User: The target is a DUF2536 domain-containing protein from Bacillales, and the binder is an antibody Fv.

Target sequence: MKEFTVCYTFDHEIITEKMIKELDVNKEDVEQEVVEMMERNKYFIVKNDQGNYIINSYLVRFVRIINERILVK

Starting antibody: VH: EVQLQQSGPGLVKPSQTLSLTCAISGDSISNSRFRWNWIRQSPSRGLEWLGRTLIKGGVINDYAVSVKSRITINPDTSKNQFSLQLNSVTPEDTAVYYCARVPSGVLPGEAGFGFDVWGQGTMVTVSS VL: QAVVTQPASVSGSPGQSITISCTGTSSDLGDYLIFSWYQQHPGKAPKLIIYEDDKRPSGISYRFSGSKSGNTASLTISGLQAEDEANYYCSSYLKGYSFGGGTKVTVL

Where does the antibody sit?

Expert: It covers the target's acidic loop around Glu22 and Asp24, a helix bearing Asp29 and Glu36, and hydrophobic residues including Met1, Ile20 and Val72. Numbering is sequential along each chain, and antibody residues are labelled heavy or light. All structures and binding effects here, however plausible, are computed rather than measured. Each variant is compared with the baseline, the best design so far.

User: What does heavy Lys56→Asp do? The lysine forms salt bridges with target Asp24 and Asp29 and hydrogen-bonds to the Asp24 backbone.

Expert: The variant is predicted to bind worse and has no reliable pose. A carboxylate here probably repels both aspartates.

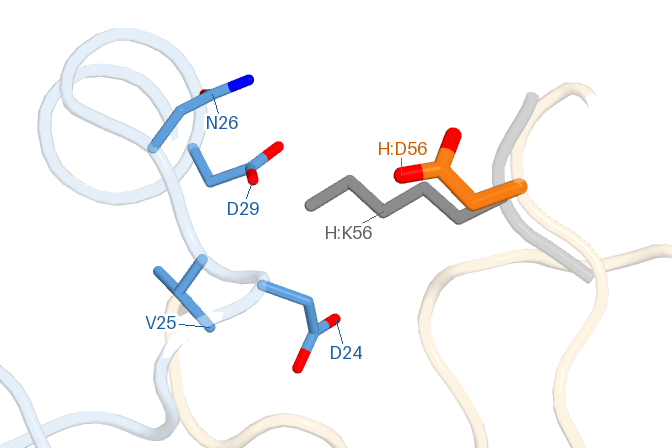
Heavy Lys56→Asp overlaid on the baseline pose near target Asp24 and Asp29, with the old side chain gray, the new orange and target residues blue. These views use one predicted model apiece and draw its polar contacts as dashes; some don't hold up in repeat predictions, and the text doesn't count them.

User: How about heavy Ser104→Phe with light Tyr32→Val? The serine grazes target Lys21 and Val25, while the tyrosine rests against target Leu71.

Expert: Predicted affinity falls, and the pose is uncertain. Either added bulk in the heavy loop or loss of the light chain's ring could be responsible.

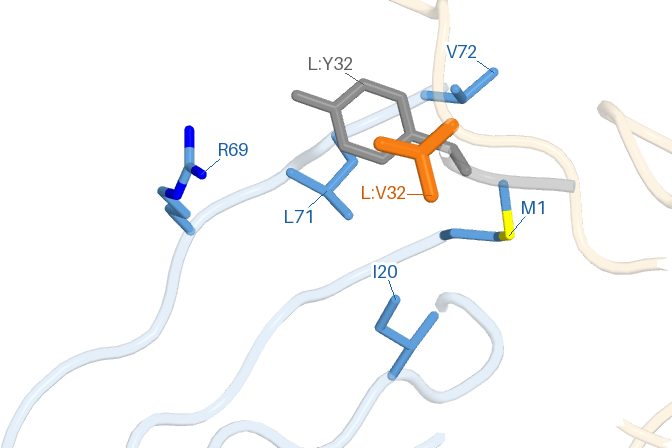
Light Tyr32→Val near target Met1, Ile20 and Leu71.

User: Heavy Arg35 makes salt bridges with target Glu22 and Asp24. What happens with Arg35→Thr?

Expert: It ranks lower, with no dependable placement. Short, neutral threonine presumably cannot replace a charge that engages two acids.

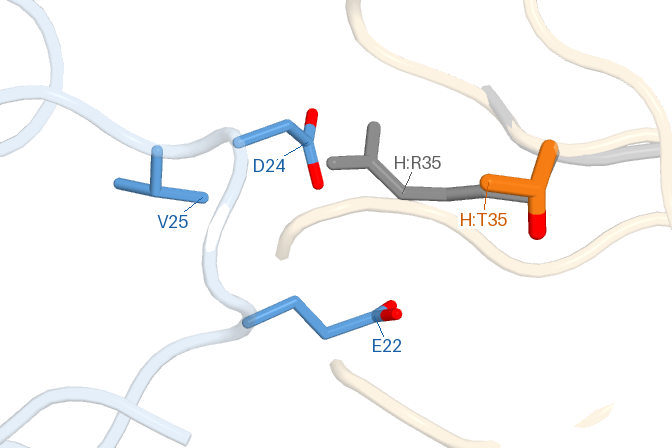
Heavy Arg35→Thr overlaid on the baseline pose beside target Glu22 and Asp24.

User: And light Leu29→Glu with light Tyr93→Leu? The leucine touches target Val72; the tyrosine lies against target Met1 and Glu22, hydrogen-bonding to the latter.

Expert: Predicted affinity is about the same, so the baseline stays. Light Glu29 has no stable contact, and light Leu93 only brushes target Met1. The contacts do not explain why these losses cost so little.

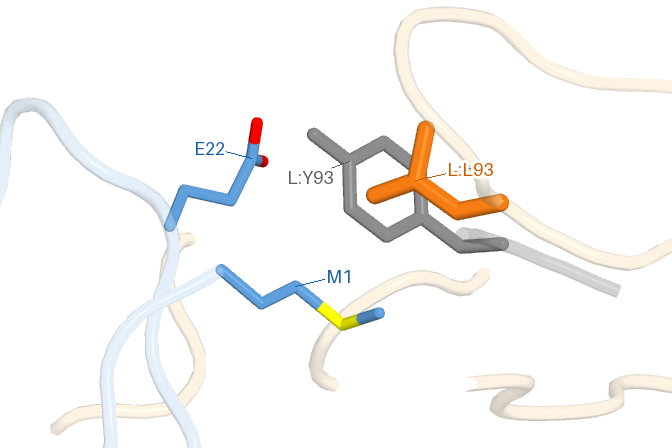
Light Tyr93→Leu beside target Met1 and Glu22.

User: Light Asp54 has no consistent target contact. Does Asp54→Glu matter?

Expert: It ranks about level and is not kept. The glutamate preserves the charge and also finds no partner, while some packing elsewhere against target Ile20, Glu36 and Met37 disappears.

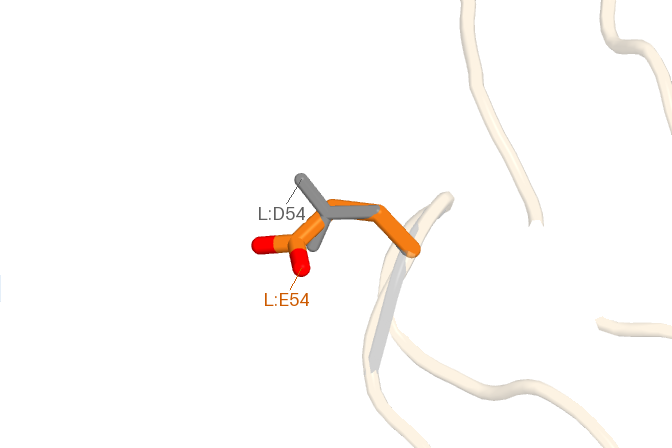
Light Asp54→Glu, with the baseline overlaid on the new pose and no target residue close enough to draw.

User: Light Leu94 leans on target Val72. What about Leu94→Phe?

Expert: This swap is predicted to bind worse. No trustworthy pose emerges, but the ring may be too bulky for this part of CDR-L3.

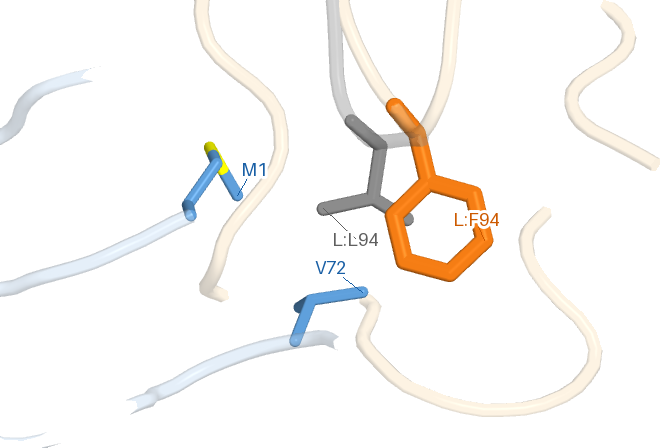
Light Leu94→Phe near target Met1 and Val72.

User: What if heavy Ser104→Pro accompanies light Asp54→Arg? The serine skims target Lys21 and Val25, and the aspartate has no steady partner.

Expert: The pair ranks lower, with its placement unresolved. Proline might distort CDR-H3, though its effect cannot be separated from the charge reversal.

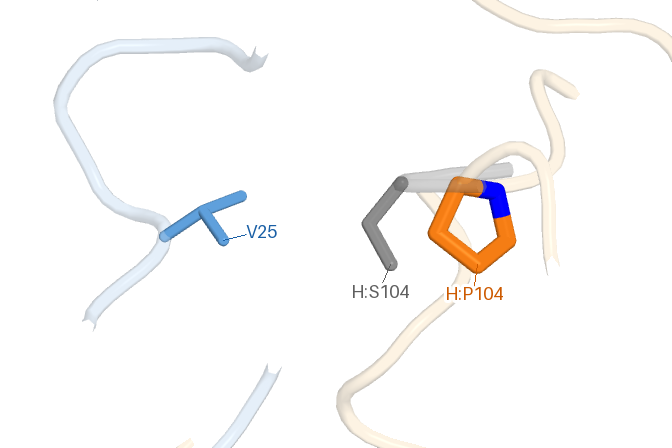
Heavy Ser104→Pro beside target Val25.

User: Light Lys95 lies against target Val72 and Lys73. How does Lys95→Arg fare?

Expert: Predicted affinity rises, and this becomes the baseline. Arginine keeps both contacts and adds a hydrogen bond to the target Lys73 backbone, although light Ile34 loses target Ile20. The guanidinium group's extra hydrogen-bond donors likely account for the gain.

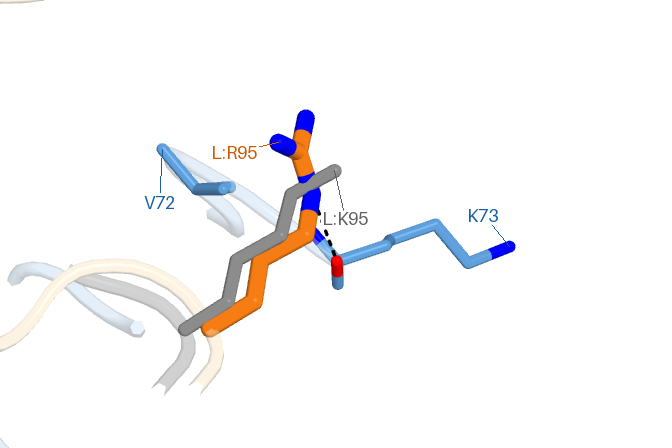
Light Lys95→Arg with target Val72 and Lys73.

User: What about heavy Lys56→Tyr, replacing the lysine that pairs with target Asp24 and Asp29?

Expert: It is predicted to bind far worse and lacks a credible pose. Together with the aspartate swap, this suggests that the acidic patch calls for a positive charge here.

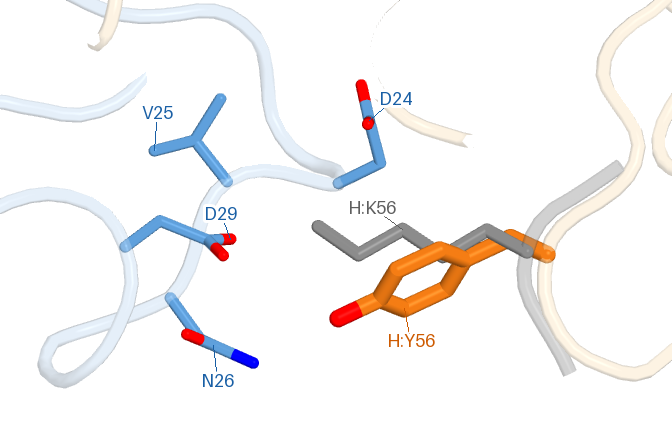
Heavy Lys56→Tyr overlaid on the baseline pose near target Asp24 and Asp29.

User: Consider heavy Leu107→Arg with light Tyr93→Phe. The leucine touches target Glu36, and the tyrosine contacts target Met1 and hydrogen-bonds to Glu22.

Expert: The variant ranks higher, and both swaps carry forward. Heavy Arg107 keeps the packing and adds a salt bridge with target Glu36. Light Phe93 retains target Met1 but loses the hydrogen bond. Elsewhere, light Asp54 pairs with target Lys47, heavy Phe113 reaches target Met1, and light Ile34 regains target Ile20. Matching the helix's negative charge plausibly helps, but neither swap is isolated.

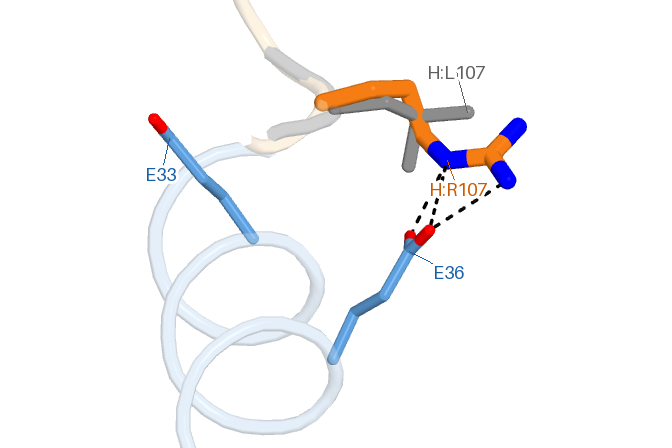
Heavy Leu107→Arg near target Glu33 and Glu36.

User: What does light Leu94→Ser do, given the leucine's contact with target Val72?

Expert: It is predicted to bind better and joins the baseline. Serine only grazes target Met1 and Val72, while light Tyr32 trades target Val72 for Met1 and Ile20. A small residue may let that ring settle onto the hydrophobic patch.

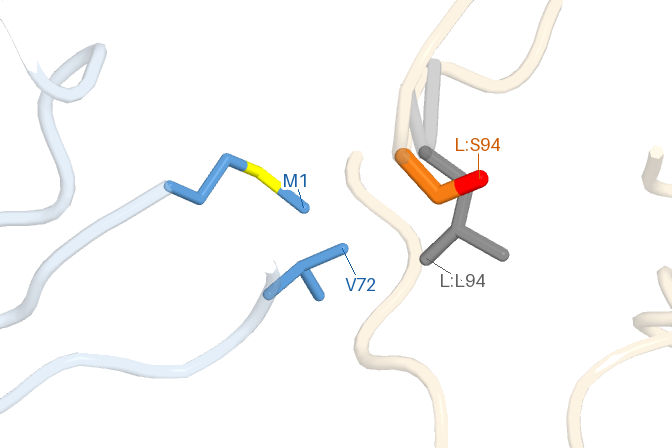
Light Leu94→Ser near target Met1 and Val72.

User: Heavy Ser104 now just brushes target Lys21. And Ser104→Asp?

Expert: Predicted affinity falls sharply. Aspartate skims target Lys21 and Val25 without forming a salt bridge. Heavy Val106 gains contact with that lysine, but heavy Arg107 loses its packing against target Glu36. Another negative charge may be unwelcome near so acidic a surface.

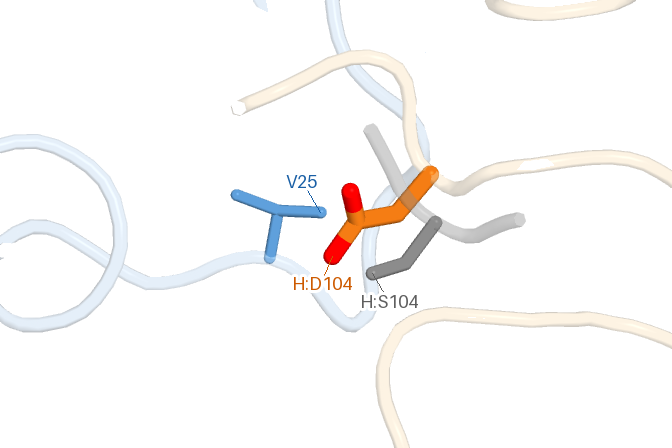
Heavy Ser104→Asp beside target Val25.

User: How about heavy Arg35→Val with light Arg95→Asp? The first arginine bridges target Glu22 and Asp24; the second touches target Val72 and bonds to the Lys73 backbone.

Expert: This ranks far lower, with no reliable pose. Removing two positive charges and adding an acid probably spoils the charge match, though each swap's share is unknown.

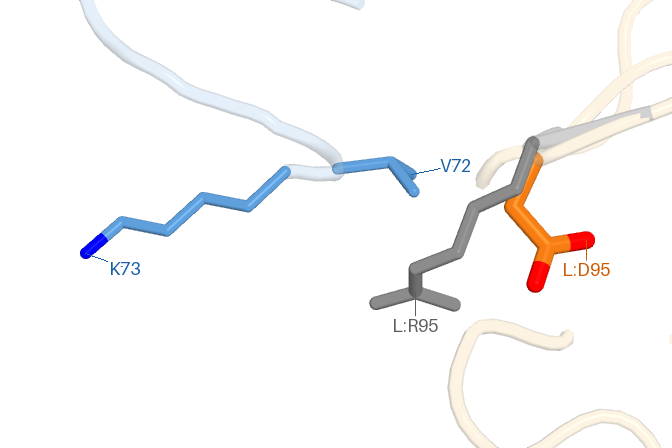
Light Arg95→Asp overlaid on the baseline pose near target Val72 and Lys73.

User: Take heavy Leu54→Lys with heavy Val106→His. The leucine hardly reaches target Asp24, and the valine sits against target Val25 and Asp29.

Expert: The pair is predicted to bind far worse. Heavy Lys54 forms a salt bridge with target Asp24, while heavy Lys56 switches its bridge to target Asp29. Heavy His106 meets target Glu17, Met19, Ile20 and Lys21, and heavy Gly105 loses its backbone hydrogen bond. The new contacts seem to come at the price of a displaced CDR-H3, which either swap could cause.

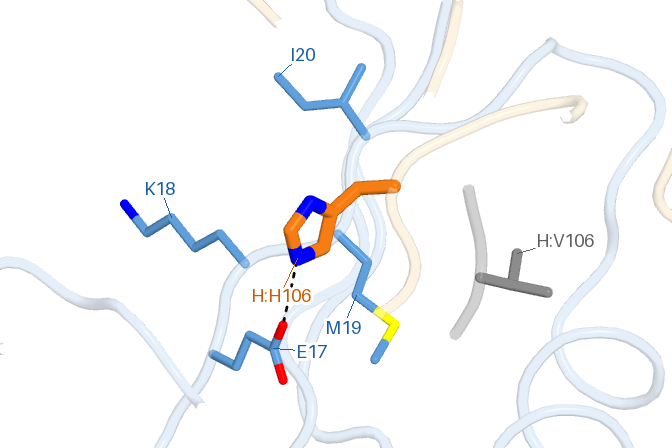
Heavy Val106→His near target Glu17, Met19 and Ile20, with the baseline overlaid on the new pose.

User: What of heavy Gly105→Lys with light Ser94→Met? The glycine's backbone hydrogen-bonds to target Lys21, and the serine lightly touches target Met1 and Val72.

Expert: Predicted affinity falls steeply. The backbone bond survives, and light Met94 contacts target Met1, but heavy Phe113, light Tyr32 and light Ile34 all lose that residue. The new methionine may crowd them out, or lysine may strain the heavy loop.

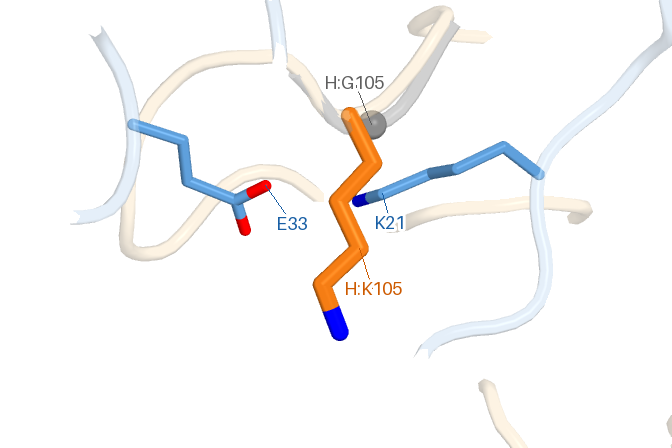
Heavy Gly105→Lys near target Lys21 and Glu33.

User: And light Ser94→Arg alone, replacing that same slight contact with target Met1 and Val72?

Expert: It ranks far lower. Arginine rests on target Val72 and heavy Lys56 gains a bridge to target Asp29, while heavy Pro108 loses target Glu33. These shifts hardly explain so large a drop, but it fits a preference for a small residue here.

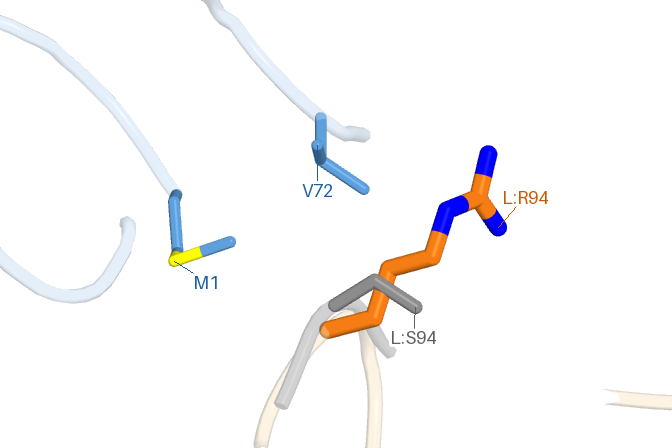
Light Ser94→Arg near target Met1 and Val72.

User: Heavy Val106 nestles against target Val25 and Asp29. What does Val106→Ile change?

Expert: The variant is predicted to bind far worse. Isoleucine touches target Asp29 and Glu33, leaving Val25, and heavy Arg107 and Pro108 both lose their packing against target Glu36. One extra carbon apparently shifts the loop's fit on the helix.

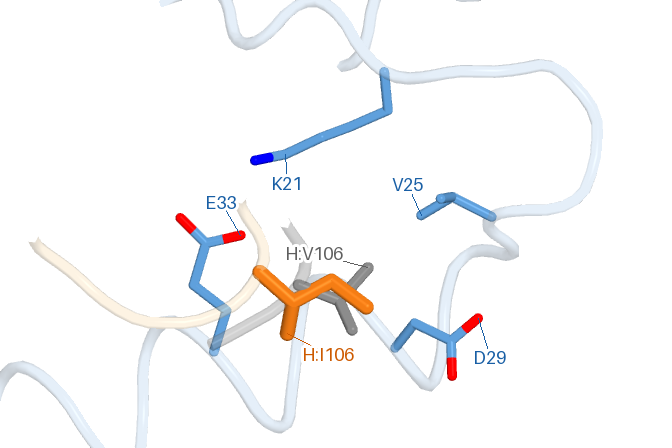
Heavy Val106→Ile among target Val25, Asp29 and Glu33.

User: How does heavy Arg35→Gln fare, where the arginine pairs with target Glu22 and Asp24?

Expert: Predicted affinity falls a long way, and no dependable pose emerges. Glutamine can hydrogen-bond but is neutral, like threonine and valine, so the missing charge is the likely cause.

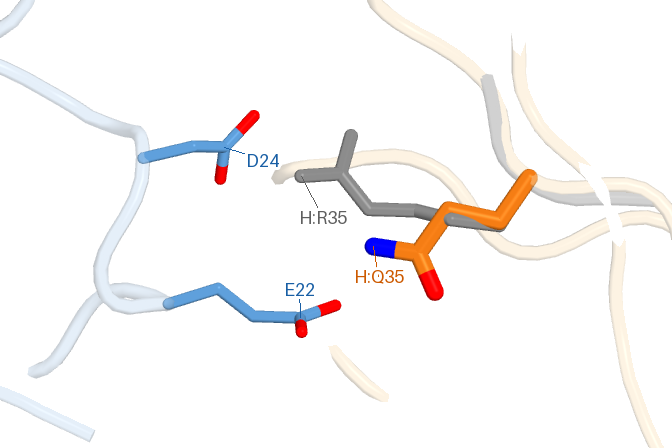
Heavy Arg35→Gln overlaid on the baseline pose beside target Glu22 and Asp24.

User: Which design is best overall?

Expert: The one combining heavy Leu107→Arg with light Tyr93→Phe, Leu94→Ser and Lys95→Arg. It is predicted to bind far better than the start, and its interface is modelled with confidence.

Its sequence: VH: EVQLQQSGPGLVKPSQTLSLTCAISGDSISNSRFRWNWIRQSPSRGLEWLGRTLIKGGVINDYAVSVKSRITINPDTSKNQFSLQLNSVTPEDTAVYYCARVPSGVRPGEAGFGFDVWGQGTMVTVSS VL: QAVVTQPASVSGSPGQSITISCTGTSSDLGDYLIFSWYQQHPGKAPKLIIYEDDKRPSGISYRFSGSKSGNTASLTISGLQAEDEANYYCSSFSRGYSFGGGTKVTVL

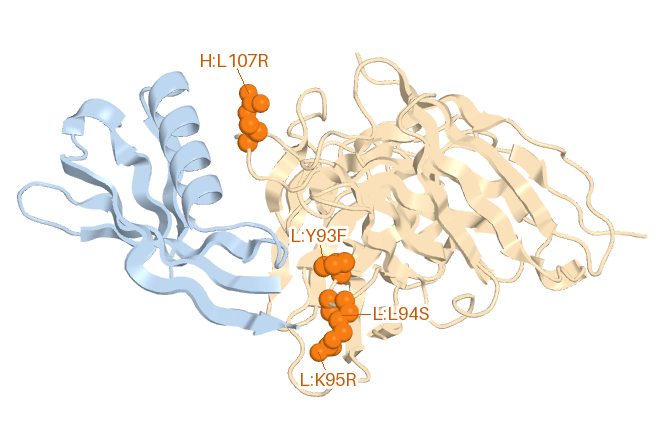
The final complex, with the target pale blue, the antibody pale orange and the changed side chains as orange spheres.

User: What does this target want from a binder?

Expert: The predictions favor positive charges facing its acids: heavy Arg35, Arg52 and Lys56 around target Glu22 and Asp24, and heavy Arg107 at target Glu36, though that arginine appears only together with light Phe93. They also favor light Arg95 bonding to the target Lys73 backbone. Aromatic and aliphatic side chains, namely heavy Phe113 and light Tyr32, Ile34 and Phe93, cover the patch around target Met1 and Ile20.

Size appears to matter too. The predictions favor a small residue at light position 94 and keeping heavy Ser104, Gly105 and Val106, although the evidence for the glycine comes from a paired swap. They argue against removing the charge at heavy 35 or 56, adding an acid at heavy 104, or enlarging heavy 106 or light 94, even when a larger side chain makes new contacts.